Nanobody design against a GIY-YIG nuclease family protein

The surface this nanobody covers is built around an exposed strand edge, bordered by helices and a short loop. It belongs to a GIY-YIG nuclease family protein from Calditrichota, and the sequence may represent a single domain. All structures and binding changes here are computed, and none is measured in the lab.

Target: MEACYLYILYSPSLDRYYVGTSHKPHLRLKYHNSSPRGYTRGGRPWKLVYVKEFASRAVAQKWERWLKQQKNRHLIERMLRGEFNWGE

Starting binder: QVQLVESGGGLVQAGGSLRLACIASGRTFDIKATAWFRQAPGKEREFVAAITSFGGRTYYGESVKGRFTISRDNAKNTVYLQMNRLKPEDTAVYFCAATTIQTDGVREEELIDFWGQGTQVTVSS

Residues are numbered sequentially along each chain, without an antibody numbering scheme. Every replacement is made in the binder, and each variant is built on and compared with the running best, initially the starting binder.

1. Might the variant with valine in place of Asp104 be expected to bind more poorly? Yes, poorer binding is expected. Asp104, in CDR3, forms a salt bridge with target Lys52. Valine has no charge to offer, which may be why the variant finds no reliable binding position. Aspartate stays.

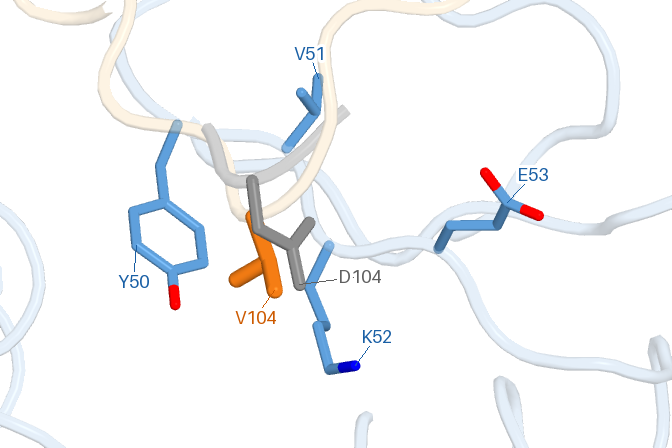
Valine in place of Asp104 near target Val51, Lys52 and Glu53, with the old side chain gray, the new one orange and target residues blue. Only one of the repeated predictions is pictured each time, with dashes for its possible hydrogen bonds; the text follows the consensus of the predictions, so the two can differ.

2. How do tyrosine in place of Phe54 and aspartate in place of Thr103 together rate for affinity? Strongly negative, most likely. Phe54, in CDR2, rests against target Gly82 and Glu83, while Thr103, in CDR3, touches target Val51 and hydrogen-bonds to its backbone. The variant has no convincing docked arrangement, and this pairing cannot show which replacement is responsible. Neither is kept.

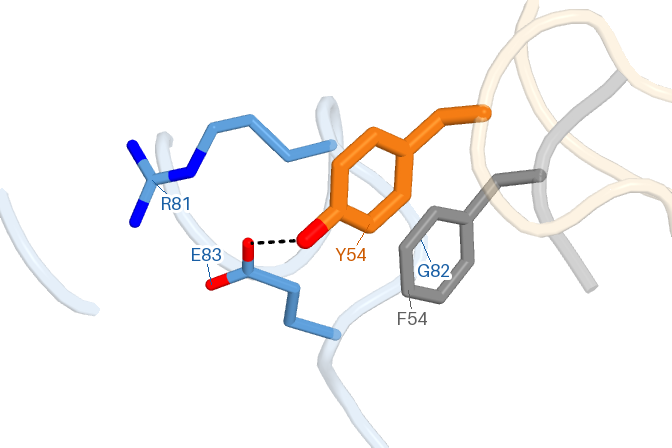
Tyrosine in place of Phe54, with target Arg81, Gly82 and Glu83.

3. Is tyrosine in place of Phe54, alone, deleterious to binding? No, it is predicted to be neutral. The ring still lies against target Gly82 and Glu83, so the added hydroxyl seems tolerated, though it is not adopted. The previous loss therefore points to Asp103, or to the combination.

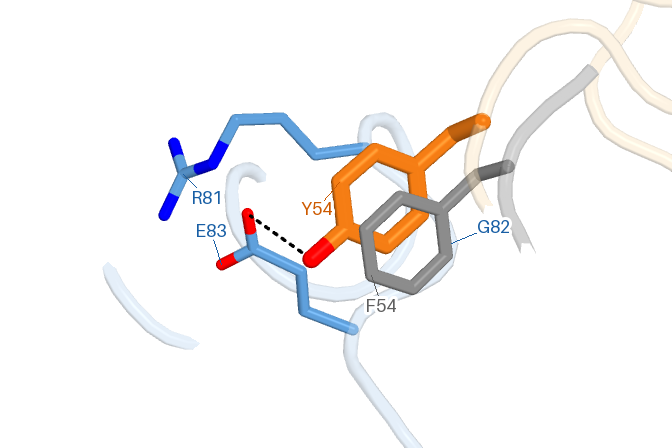
Tyrosine in place of Phe54 beside target Arg81, Gly82 and Glu83.

4. Is valine in place of Ile101 worth considering? Not for binding; little change is expected. This CDR3 isoleucine sits against target Leu48, Tyr50 and Val51. Valine, also nonpolar and beta-branched, keeps those contacts and adds target Val49, while binder Leu111 loses touch with Val51. Isoleucine remains.

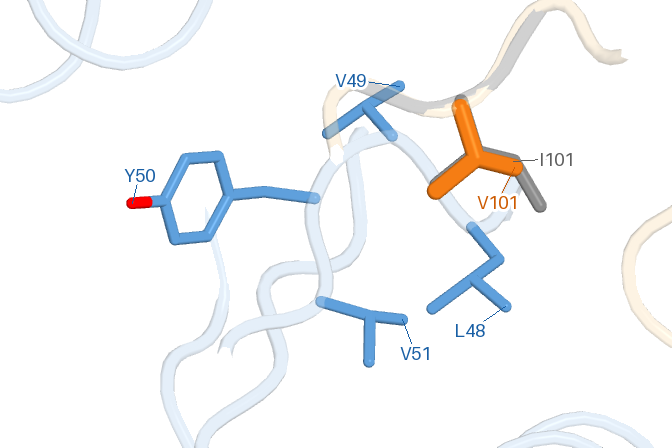
Valine in place of Ile101, with target Leu48 through Val51.

5. Does the binder bind better with methionine in place of Lys32? No, it is predicted to bind far worse. Lys32, in CDR1, only grazes target Leu80, yet without it the model cannot place the binder confidently. So light a contact does not explain the loss, though the charged amine may matter. Lysine stays.

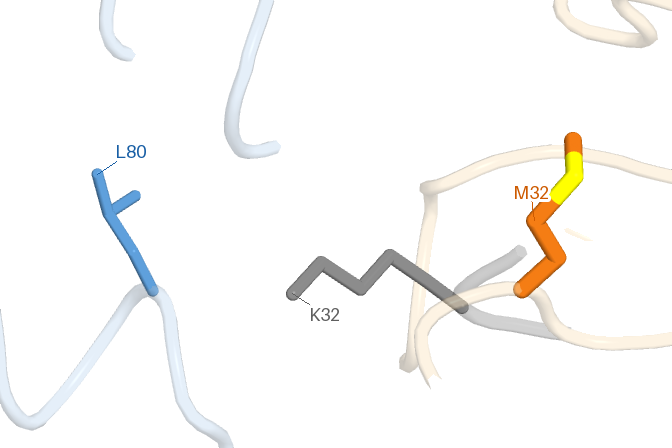
Methionine in place of Lys32, overlaid on the earlier design's pose near target Leu80.

6. Would methionine in place of Gln102 and glycine in place of Asp104 be worth keeping together? No, predicted binding declines sharply. Gln102, in CDR3, makes backbone-to-backbone hydrogen bonds with target Val49 and Val51 and touches Tyr50, Leu80 and Gly82. Glycine removes the neighboring salt bridge to target Lys52. No dependable complex emerges, and both replacements are dropped without either being singled out.

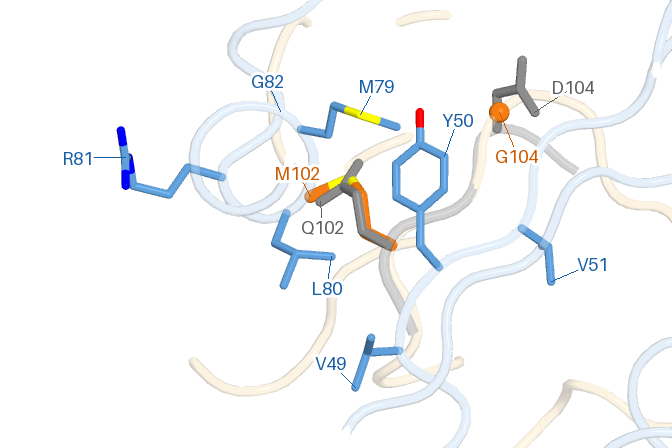
Methionine in place of Gln102 and glycine in place of Asp104, with target Val49 through Val51 and Met79 through Gly82.

7. Might serine in place of Arg107 be expected to weaken binding? No, binding should be similar. Neither residue makes a lasting target contact from this CDR3 position, so the lost charge apparently matters little. The running best is unchanged.

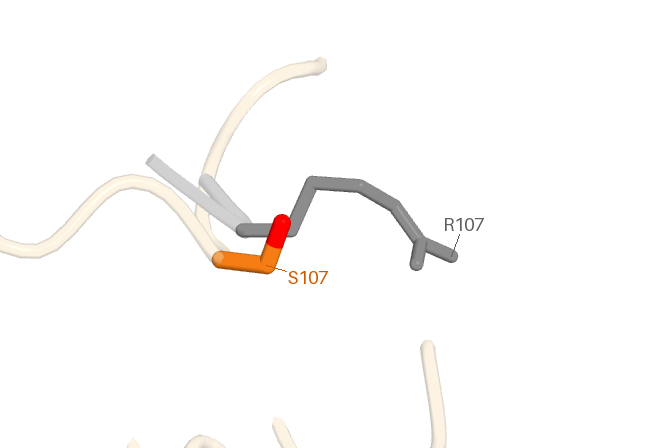
Serine in place of Arg107, with no target residue close enough to draw.

8. Are valine in place of Arg57 and leucine in place of Ile101 jointly positive, negative or null for affinity? Strongly negative, most likely. Arg57, in CDR2, has no consistent target contact, whereas Ile101 meets target Leu48, Tyr50 and Val51. The variant's placement becomes uncertain. Leucine's different branching could fit poorly, but an indirect effect of Val57 is also possible. Both are discarded.

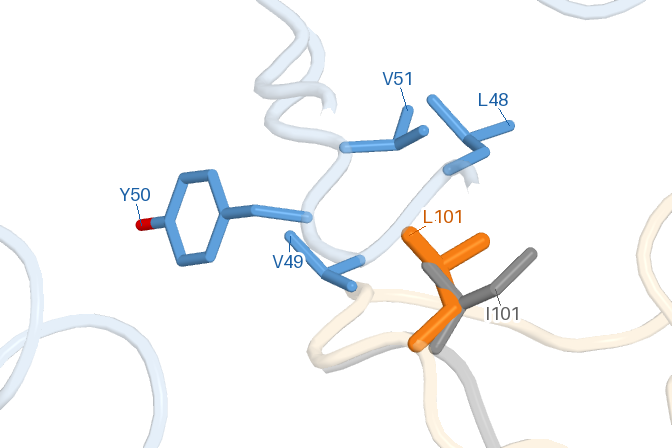
Leucine in place of Ile101, with target Leu48 through Val51.

9. Is methionine in place of Gln102 deleterious by itself? No, it looks neutral in the prediction. The hydrogen bonds to target Val49 and Val51 use the backbone and survive, and methionine covers target Tyr50, Leu80 and Gly82 as glutamine does. Glutamine stays, and suspicion for variant 6 shifts to Gly104 or the pairing.

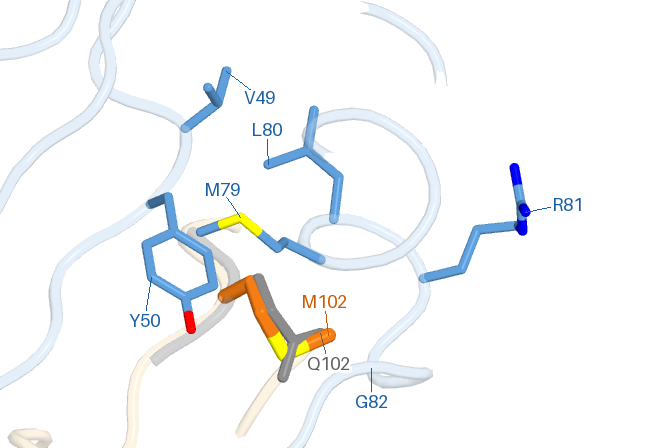
Methionine in place of Gln102 among target Val49, Tyr50, Leu80 and Gly82.

10. What about arginine in place of Glu108: is it worthwhile? Probably, yes; a gain in binding is predicted. Both side chains hydrogen-bond from CDR3 to target Tyr5, and binder Lys32 now gains a hydrogen bond to the backbone of target Leu80. That bond may contribute, as may reversing a negative charge in the vicinity of target Glu53. This variant becomes the running best.

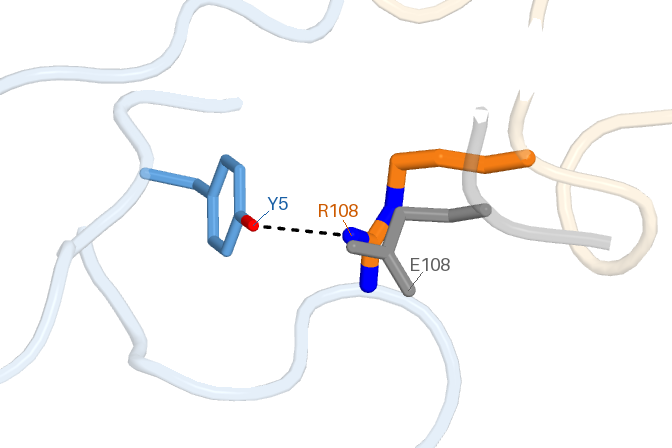
Arginine in place of Glu108, with target Tyr5.

11. Does the binder bind better with tryptophan in place of Leu111? Yes, better, according to the prediction. From this CDR3 position leucine touches only target Val51, but the broad indole ring reaches Tyr5, Pro25, His26, Leu48 and Val51, plausibly filling a largely nonpolar patch. Binder Arg108 also gains a salt bridge with target Glu53, and binder Phe54 meets target Arg81. Tryptophan is carried forward.

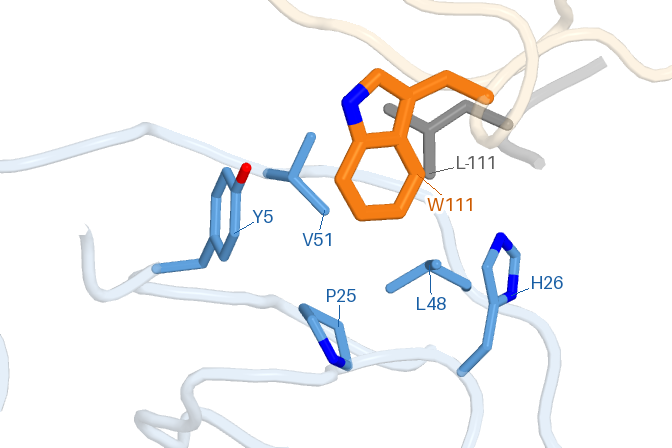
Tryptophan in place of Leu111, with target Tyr5, Pro25, His26, Leu48 and Val51.

12. If glycine in place of Thr103 were adopted, would it be worth keeping? No, modelled binding declines. Threonine's hydrogen bond and packing at target Val51 give way to faint contact with Tyr50 and Val51. Binder Gln102 and Asp104 gain hydrogen bonds to the backbones of target Leu80 and Val51, respectively, but these apparently do not compensate. Threonine stays.

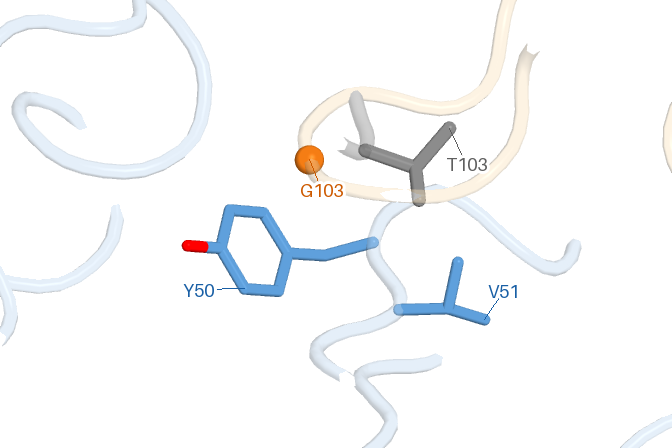
Glycine in place of Thr103, with target Tyr50 and Val51.

13. Might serine in place of Gly56 be expected to give poorer binding? No, binding should be much the same. Neither residue holds a target contact at this CDR2 position. Binder Gln102 loses its touch on target Gly82 at no evident cost, and the replacement is not adopted.

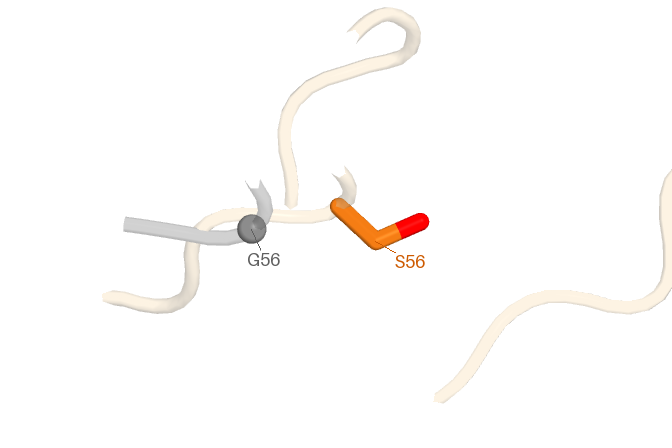
Serine in place of Gly56, with no target residue near enough to show.

14. How does valine in place of Trp111 rate for affinity? Strongly negative, most likely. Where tryptophan spans the patch from target Pro25 to Val51, valine merely brushes His26. Binder Phe54 also loses target Arg81, although binder Arg108 now leans on target Tyr5. Taken with leucine's result, this suggests that the site needs bulk as well as nonpolar character. Tryptophan remains.

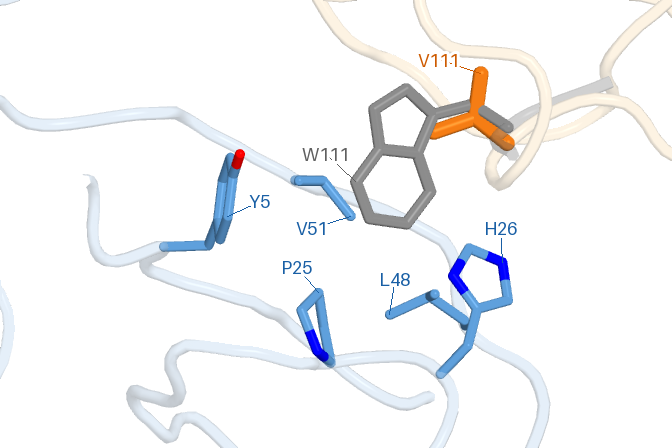
Valine in place of Trp111, with target Tyr5, Pro25, His26, Leu48 and Val51.

15. Is glycine in place of Lys32 deleterious? Yes, severely so in the prediction. Lys32 now hydrogen-bonds to the backbone of target Leu80, and the glycine variant has no trustworthy bound position. Since methionine also fares badly, length alone seems insufficient, and the amine probably counts. Lysine is retained.

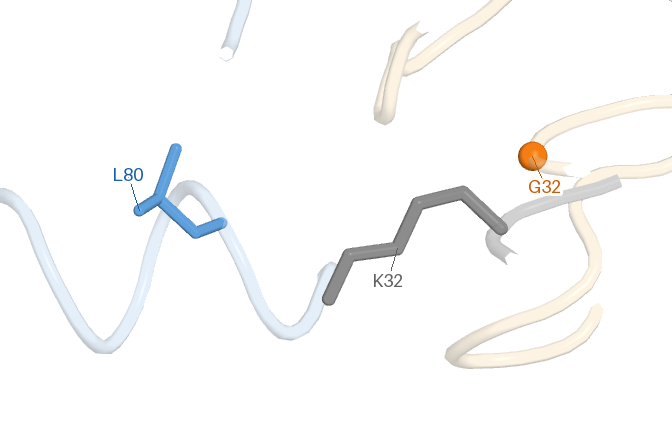
Glycine in place of Lys32, with target Leu80.

16. Are asparagine in place of Lys32 and serine in place of Ala33 worth making? Probably not; binding is predicted to fall steeply. Ala33, also in CDR1, has no regular target contact, and the variant does not dock convincingly. Asparagine is polar but uncharged and perhaps too short to reach target Leu80, although serine's share is unknown. Neither is kept.

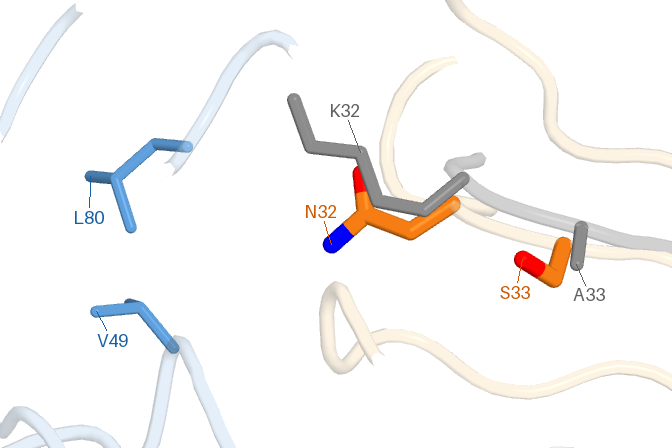
Asparagine in place of Lys32 and serine in place of Ala33, with target Val49 and Leu80.

17. Does the binder bind better with leucine in place of Gly105 and glutamate in place of Asp113? Yes, better binding is predicted. Neither original CDR3 residue keeps a target contact. Leu105 now settles against target Tyr5 and Glu53, while Glu113 still makes no steady contact. The added packing is a plausible cause, but neither replacement is tested alone. Both enter the running best.

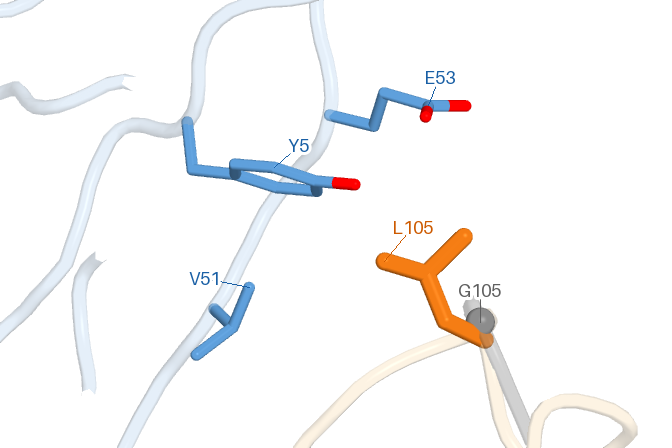
Leucine in place of Gly105, with target Tyr5, Val51 and Glu53.

18. Would threonine in place of Ile101 be worth keeping for binding? No, predicted binding declines. Threonine retains the contacts with target Leu48, Tyr50 and Val51, adds Val49, and hydrogen-bonds to the backbone of Leu48. Similarly shaped valine is tolerated in variant 4, so burying a hydroxyl here may cost more than the new bond returns. Isoleucine stays.

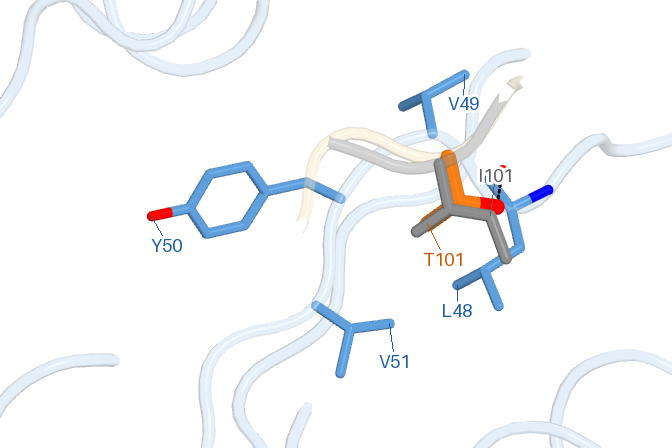
Threonine in place of Ile101, with target Leu48 through Val51.

The overall best is variant 17, which carries Leu105, Arg108, Trp111 and Glu113. It has a confidently modelled interface and is predicted to bind far better than the starting binder.

Final binder: QVQLVESGGGLVQAGGSLRLACIASGRTFDIKATAWFRQAPGKEREFVAAITSFGGRTYYGESVKGRFTISRDNAKNTVYLQMNRLKPEDTAVYFCAATTIQTDLVRREEWIEFWGQGTQVTVSS

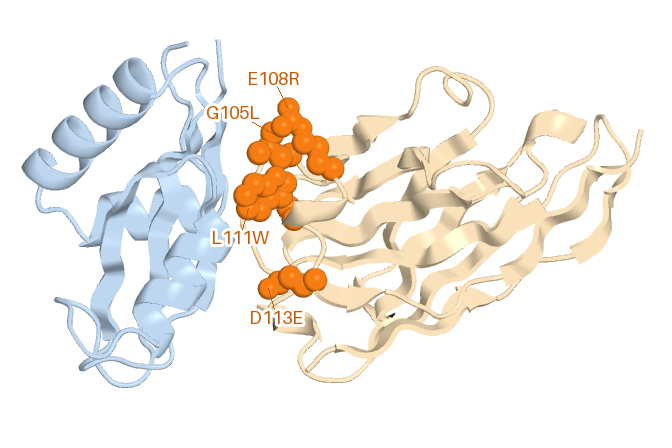
The whole final complex, with the target pale blue, the binder pale orange and side chains that differ from the start as orange spheres.

For this target, the predictions favor a CDR3 that runs along the exposed strand, with binder position 102 pairing its backbone with target Val49 and Val51. Glutamine or methionine serves there. Around it they favor nonpolar, beta-branched isoleucine or valine at binder position 101, threonine at 103, and aspartate at 104 facing target Lys52.

They also favor a large aromatic at binder position 111 over target Tyr5, Pro25, His26, Leu48 and Val51, and arginine at 108 beside target Tyr5 and Glu53. Leucine at 105 looks useful, though it is seen only together with Glu113. Outside CDR3, the preference is for binder Lys32 reaching the backbone of target Leu80, and phenylalanine or tyrosine at 54 against target Gly82 and Glu83. Binder positions 56 and 107 accept serine.

The predictions argue against replacing Lys32, removing the charge at 104, shrinking 111, or placing glycine at 103 or threonine at 101. Aspartate at 103 and leucine at 101 are also suspect, although each is tested only alongside another replacement.